# Fitting a nanobody to ribosomal protein uL13

The surface this nanobody covers is made of helices and loops, where arginines and lysines lie among nonpolar side chains and exposed backbone. It belongs to the large ribosomal subunit protein uL13 from the DPANN group of archaea.

Target sequence: MEKKTIIMNAENSIVGRLASFAAKNALEGNQVVIINAEKAILTGSKQSALSRMKRKLDLRGKGNPRKGPKFSRMPDRVLRRAVRGMLPFTSRRGREALRRVMVFISVPAEFQGKELTKLPGAKVEKRKKYVELGEVCRLLGARW

Starting nanobody: EVQLVESGGGLVQAGGSLRLSCVASGIPISLLFIAWYRQPPGNERDWVATIAEDAILYADSVKGRFTVSRDNAKNTLYLQMNSLEPEDTATYYCWDSIIDIWGQGTLVTVSS

A model of the two together, with the target as the first chain:
């Protein structure tokens, strides 16, 4: 079975669609690299997206006395969790697929100049509002 | 407190249809990356489908028979199950991948 490295540019790509494509390729046995994670987009107004994401992340990290892992506000970590949601992660197959997925902020040197995989439907030009994932993460306190 | 609550399970004959609901409370459903999972009696939990924003992905075993939809006004995720088979018998769960929470589950039994 042929194993490939699929390099995906998250810029101007809707998070859910990007995550679905990444998950499919990882399940097929490919290595998946997502670059420019901070430039992925969430549809909806900036204020709406910020409010909803802040509510989620603050709930897990603050109001619970448990000392379990805290969810990162970094865009690469948030995007990787979105990919996890598109995998059968409760199975060994899904967990191994997630290990094949690497997500980066900006473009790491080893991937500069490499051929990028075309993302179907990722650049849908709608008159709907959208906001970059990185912008939301920065407003929630992330720095990179 | 944040909860996901499934409902709509029950007994149905093979070939029948059933619609499950997953109601979110304490969190808007519109940003949730929610999956449906199922656990057949005595077996491991199986992934069924995931919705993230407008992207939907289905397990091969349910493609063409199951449909996921979302109603943001009701803060509810739906799983429409058609052409049900006895192999679809399971407890069905919804799960959010970002904050890692599970519902309590709803039992679906498909008789021959």
């Amino acid at each position: 079975m042929e194993k490939k490295t699929i390099i995906m540019n998250a810029e101007n790509s809707i998070v859910g669609r990007l995550a679905s494509f990444a998950a499919k390729n990882a399940l097929e046995g490919n290595q998946v690299v997502i670059i420019n994670a901070e430039k992925a987009i969430l549809t909806g107004s900036k204020q709406s997206a910020l409010s909803r994401m802040k509510r989620k992340l603050d709930l897990r990290g603050k109001g619970n006395p448990r000392k379990g892992p805290k969810f990162s506000r970094m865009p690469d970590r948030v995007l990787r969790r979105a990919v996890r949601g598109m995998l059968p992660f409760t199975s060994r197959r899904g967990r191994e697929a997630l290990r094949r997925v690497m997500v980066f902020i900006s473009v790491p040197a080893e991937f500069q100049g490499k051929e990028l995989t075309k993302l179907p439907g990722a650049k849908v030009e709608k008159r709907k509002k959208y906001v970059e994932l990185g912008e939301v993460c920065r407003l929630l306190g992330a720095r990179w | 407190e944040v909860q996901l609550v499934e409902s709509g399970g029950g007994l149905v004959q093979a070939g029948g249809s059933l619609r499950l609901s997953c109601v979110a409370s304490g969190i808007p459903i519109s940003l949730l990356f929610i999956a449906w999972y199922r656990q057949p009696p005595g077996n491991e939990r199986d992934w069924v489908a995931t919705i993230a924003e407008d992207a939907i992905l289905y397990a091969d075993s349910v493609k063409g028979r199951f449909t996921v939809s979302r109603d943001n006004a009701k803060n509810t995720l739906y799983l429409q199950m058609n052409s049900l088979e006895p192999e679809d018998t399971a407890t069905y769960y919804c799960w959010d991948s970002i904050i890692d929470i599970w519902g309590q589950g709803t039992l679906v039994t498909v008789s021959s």

All structures and binding outcomes here are computed, not measured. Residues are numbered sequentially along each chain, without an antibody scheme. Each round modifies the incumbent, the best design so far, within its binding loops, CDR1 to CDR3.

## Round 1

Changing leucine 32 to threonine, glutamate 53 to leucine, leucine 57 to proline and isoleucine 99 to arginine leaves a weaker predicted binder. In the incumbent, Glu53 hydrogen-bonds to the backbone of target Gly16, Leu57 rests on target Met86, and Ile99 lies against target Lys56 and Arg60. The variant cannot be placed reliably, so a lost hydrogen bond and charge repulsion are only possible explanations.

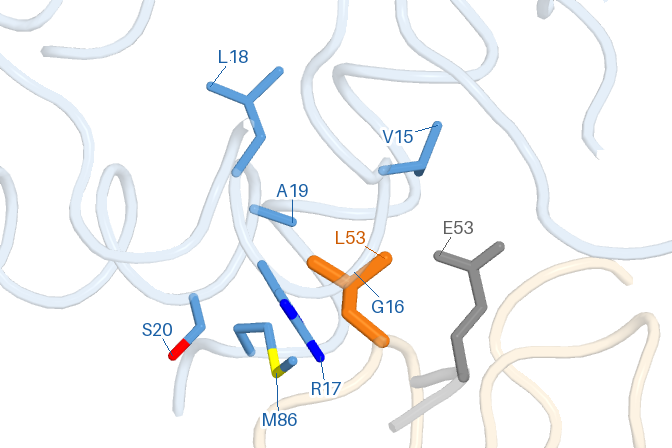
Glutamate 53 to leucine, with the old side chain gray, the new one orange, and target residues including Gly16 and Arg17 blue. Each close-up shows one of several predicted models, with close polar atoms joined by dashes; the discussion ignores those that don't recur across predictions.

## Round 2

Consider leucine 31 to glutamate, phenylalanine 33 to methionine, threonine 50 to aspartate and aspartate 100 to tryptophan, which together worsen predicted binding. The incumbent's Phe33 touches target Val15 and Ala82, Thr50 hydrogen-bonds to the backbone of target Gly85, and Asp100 pairs with target Arg81 and Arg84. Tryptophan cannot keep those salt bridges, although without a dependable structure no single cause stands out.

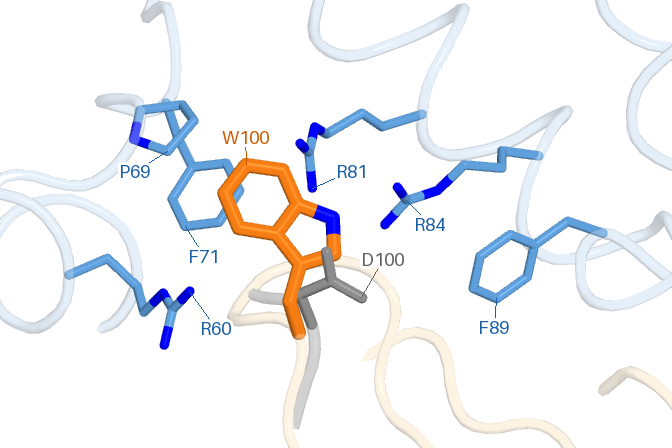
Aspartate 100 to tryptophan, near target Arg81, Arg84 and Phe89.

## Round 3

Against the target, the isoleucine 98 to glutamate variant is predicted to perform on par with the incumbent. Glu98 keeps a main-chain hydrogen bond to target Arg81 and trades packing there for a salt bridge with target Arg60. The binder shifts, and its Arg45 and Thr50 lose hydrogen bonds, perhaps cancelling the gain. The incumbent stays.

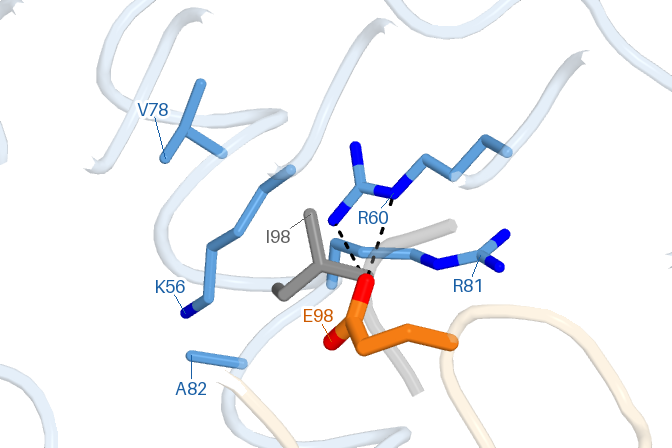
Isoleucine 98 to glutamate, with target Arg60 and Arg81.

## Round 4

Alanine 52 to serine appears detrimental to modelled binding. Binder Ala52 sits against target Met86, and a hydroxyl may be poorly suited to that nonpolar neighbour. The variant's placement is too uncertain to confirm this, and the starting design remains the incumbent.

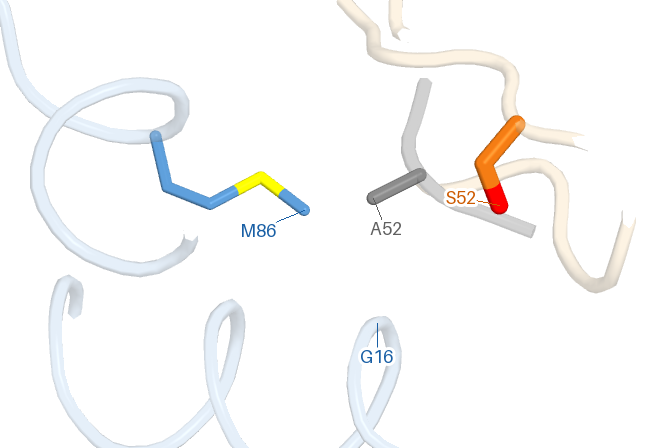
Alanine 52 to serine, beside target Gly16 and Met86.

## Round 5

With leucine 31 to aspartate, predicted binding moves upward. Like leucine, Asp31 touches target Arg52 and hydrogen-bonds through its backbone to target Lys56, but it adds a salt bridge with target Arg55. Matching this basic helix with an acid plausibly outweighs losses elsewhere, including the bridge from binder Asp100 to target Arg84. Asp31 is carried forward.

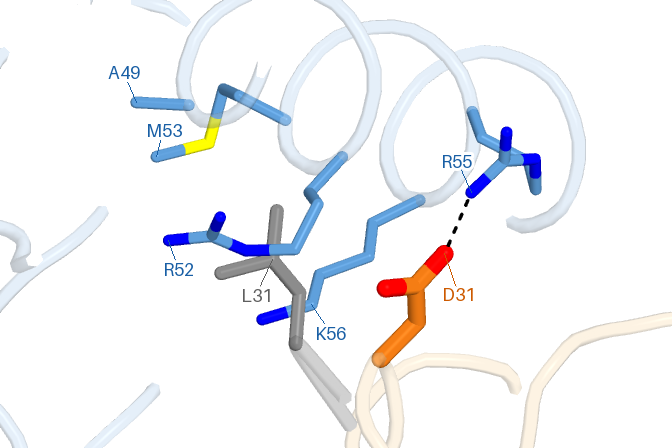
Leucine 31 to aspartate, among target Arg52, Arg55 and Lys56.

## Round 6

With isoleucine 27 to tryptophan, phenylalanine 33 to valine, aspartate 54 to tyrosine and isoleucine 98 to arginine, affinity is estimated to be far lower than the incumbent's. The set removes the acid that pairs with target Arg17 and puts a positive charge where binder Ile98 meets target Lys56 and Arg60. Either could hurt, as could the size changes at binder positions 27 and 33, but no trustworthy structure emerges.

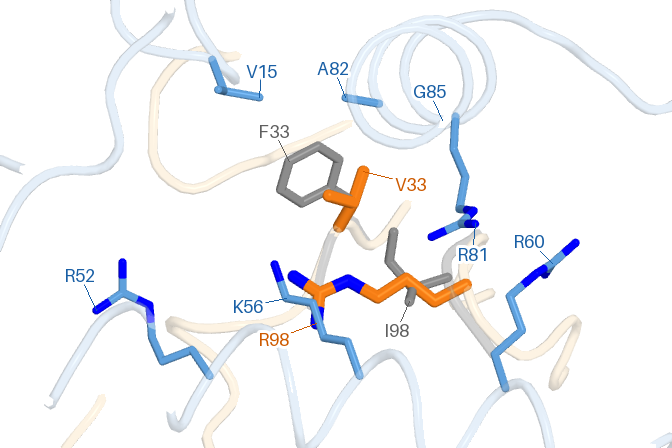
Isoleucine 98 to arginine and phenylalanine 33 to valine, with target Lys56, Arg60 and Ala82.

## Round 7

Isoleucine 98 to leucine leaves the nanobody a weaker binder in the prediction. The incumbent's Ile98 leans on target Lys56, with its backbone bonded to target Arg60. Leucine merely moves a branch point, and with the variant's position unresolved, the contacts do not explain the loss.

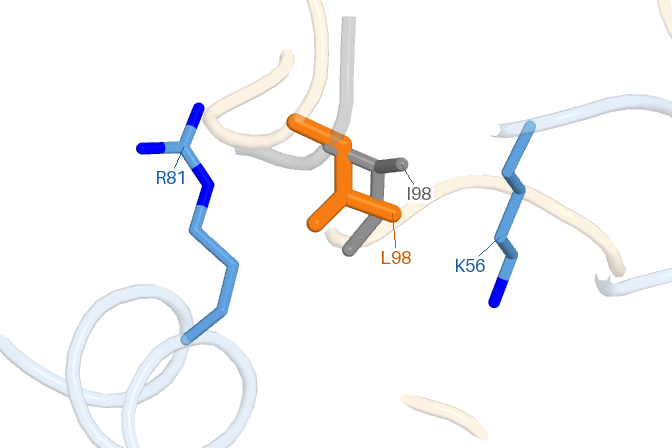
Isoleucine 98 to leucine, near target Lys56 and Arg81.

## Round 8

Consider leucine 57 to arginine, which greatly improves predicted binding. Binder Leu57 by now only grazes the target, whereas Arg57 lies against target Ser20 and Met86 and hydrogen-bonds to the Met86 backbone. Binder Glu53 also gains contacts with target Ile14 and Val15. Arginine probably suits this spot, despite the target's many positive charges, because its long chain carries a hydrogen-bond donor to an exposed carbonyl. Arg57 joins Asp31 in the incumbent.

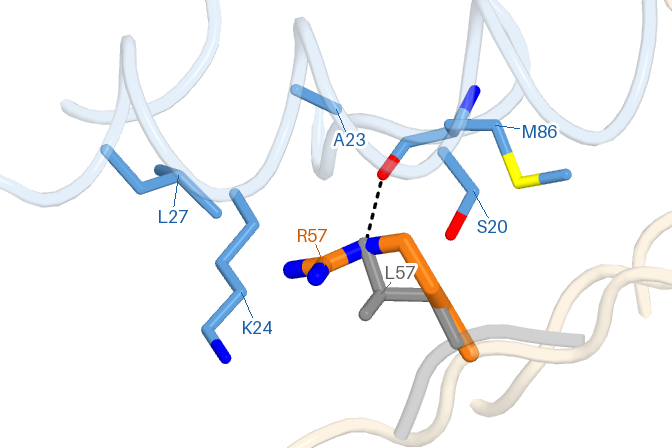
Leucine 57 to arginine, with target Ser20, Ala23 and Met86.

## Round 9

A variant combining isoleucine 27 to leucine, proline 28 to glutamine, phenylalanine 33 to leucine and aspartate 100 to tyrosine is predicted to perform far worse than the incumbent. The binder shifts. Its Tyr100 reaches target Lys67, Gly68, Pro69 and Arg84, but the salt bridge to target Arg81 is gone. Its Leu33 scarcely meets the surface, where Phe33 rests on target Val15 and Ala82. These losses may outweigh the new contacts, though neither is tested alone.

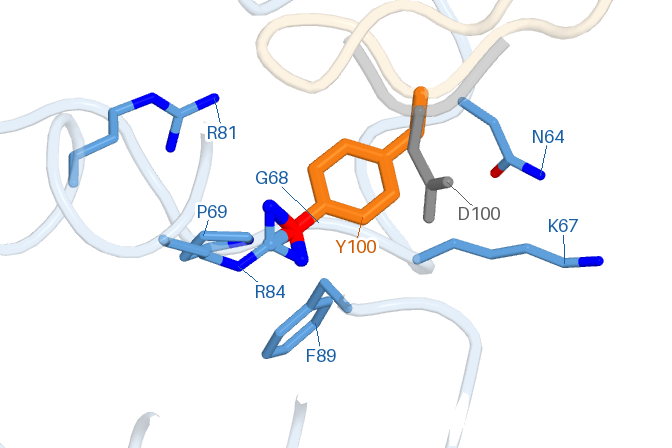
Aspartate 100 to tyrosine, with target Lys67, Pro69, Arg81 and Arg84.

## Round 10

Phenylalanine 33 to tryptophan appears inconsequential for computed binding. The larger ring keeps target Val15 and Ala82 and also reaches Val78. This nonpolar patch seems to accept either aromatic side chain, and the incumbent retains Phe33.

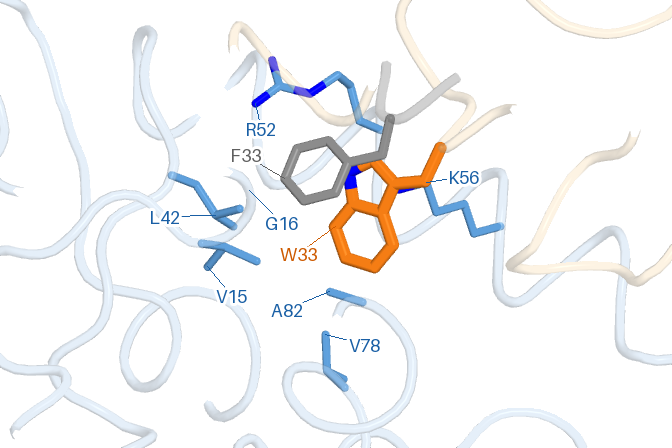
Phenylalanine 33 to tryptophan, beside target Val15, Val78 and Ala82.

## Round 11

For isoleucine 27 to aspartate, phenylalanine 33 to tryptophan, glutamate 53 to aspartate and isoleucine 98 to leucine, the predicted direction of binding is upward. Binder Asp27 stays against target Arg52 and adds a hydrogen bond to target Ser48, while Trp33 covers the same residues as phenylalanine. The shorter Asp53 keeps hydrogen bonds to target Gly16 and the Thr43 side chain. Leu98 settles against target Arg52, Met53 and Phe71, whereas Ile98 touches target Arg81 and Ala82.

All four are carried forward, and none can take sole credit. Alone, Trp33 is neutral and Leu98 is unfavorable in an earlier incumbent, which suggests that a substitution's value can depend on its neighbours.

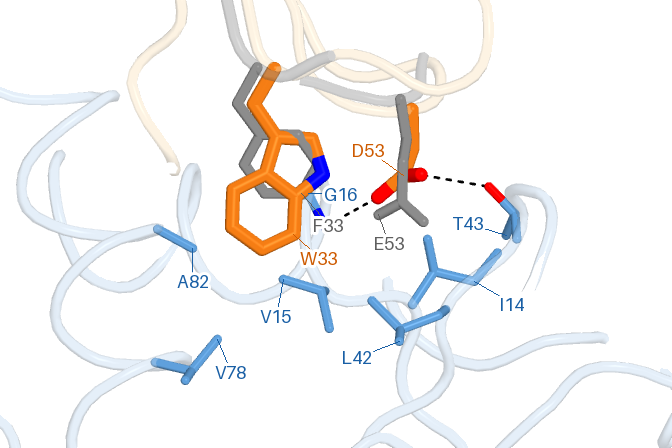
Glutamate 53 to aspartate and phenylalanine 33 to tryptophan, with target Val15, Gly16, Thr43 and Ala82.

## Round 12

After leucine 32 to isoleucine, aspartate 53 to arginine, aspartate 54 to asparagine and aspartate 100 to serine, estimated affinity falls far below the incumbent's. Three acids disappear, including the partners of target Arg17, Arg81 and Arg84. Poorer charge matching is a likely cause, but the variant gives no reliable complex to inspect.

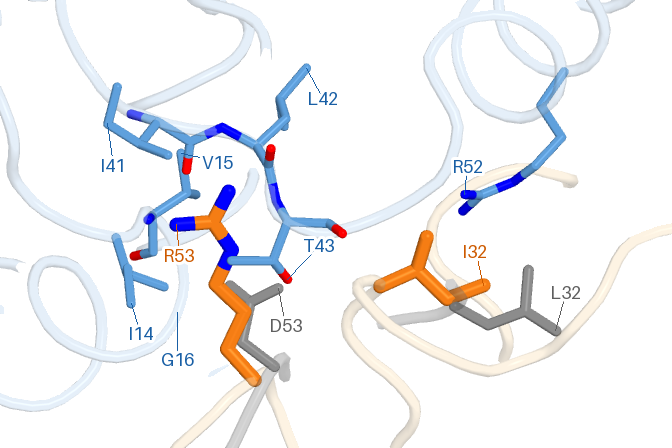
Aspartate 53 to arginine and leucine 32 to isoleucine, with target Gly16, Thr43 and Arg52.

## Round 13

Changing aspartate 27 to glutamate, aspartate 96 to glutamine, leucine 98 to glycine and aspartate 100 to glutamine leaves a much weaker predicted binder. The incumbent's Asp96 pairs with target Arg52, and its Asp100 with target Arg81 and Arg84. Glutamine lacks their charge, and glycine has no side chain to replace leucine's packing. These are plausible costs, though how the variant would sit is unclear.

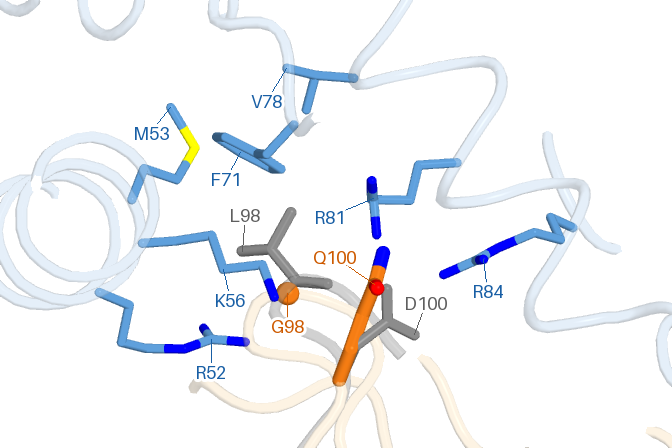
Leucine 98 to glycine and aspartate 100 to glutamine, with target Met53, Phe71, Arg81 and Arg84.

## Round 14

Consider serine 97 to threonine, which tends to leave predicted binding alone. The main-chain hydrogen bond to target Arg84 persists. Binder Thr97 gains contact with target Gly85 as binder Trp95 loses it, apparently an even exchange. Ser97 stays.

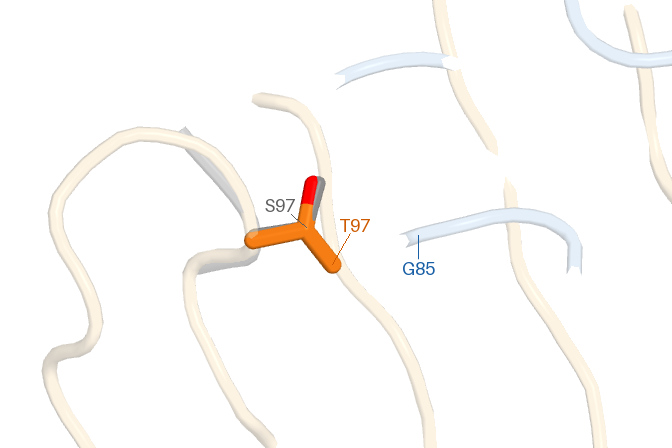
Serine 97 to threonine, beside target Gly85.

## Round 15

The isoleucine 99 to threonine variant is expected to perform about as well as the incumbent. Threonine gives up packing against target Lys56, but keeps the main-chain hydrogen bond to it and still touches target Arg52. The lost packing seems to matter little, or is offset by a new hydrogen bond from binder Tyr37 to the backbone of target Phe89. Ile99 stays.

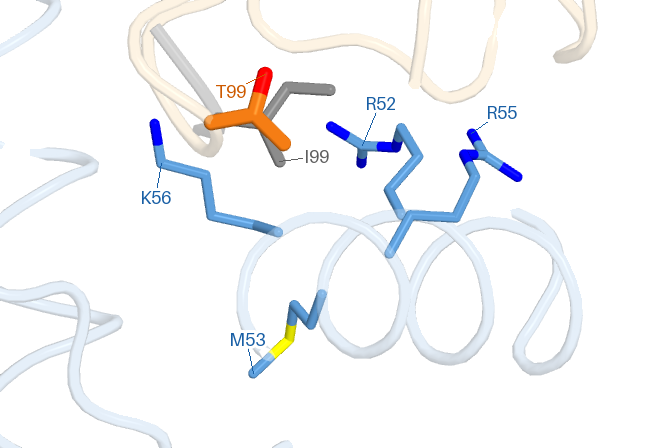
Isoleucine 99 to threonine, near target Arg52 and Lys56.

## What the target wants from a binder

The best design comes from round 11 and is predicted to bind far better than the start, with a confidently modelled interface. Its new residues are Asp27, Asp31, Trp33, Asp53, Arg57 and Leu98.

Final nanobody: EVQLVESGGGLVQAGGSLRLSCVASGDPISDLWIAWYRQPPGNERDWVATIADDAIRYADSVKGRFTVSRDNAKNTLYLQMNSLEPEDTATYYCWDSLIDIWGQGTLVTVSS

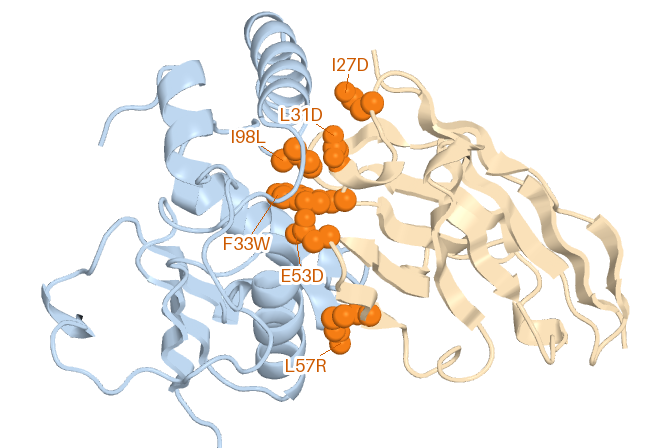
The final complex, with the target pale blue, the binder pale orange and side chains that differ from the start as orange spheres.

The predictions favor acids facing the target's arginines: binder Asp54 at Arg17, Asp96 at Arg52, and Asp100 at Arg81 and Arg84. The clearest individual gains come from binder Arg57, which reaches the backbone of target Met86, and binder Asp31. In the final model Asp31 lies by target Gly44, Ser45 and Ser48, so its earlier salt bridge may not be its only value.

The favored binder also has an aromatic ring at position 33 over target Val15 and Ala82, alanine at 52, and hydrogen-bonding side chains at 27, 50 and 53. Its Tyr37, Trp47 and Trp95 cover the target loop from Leu87 to Thr90. Binder positions 97 and 99 tolerate threonine, while the choice at 98 appears to depend on context.

The predictions disfavor serine at binder position 52, and combinations that strip away the interface acids or replace the aromatic ring at 33. Those last two cautions rest on grouped substitutions, so each position's share remains uncertain.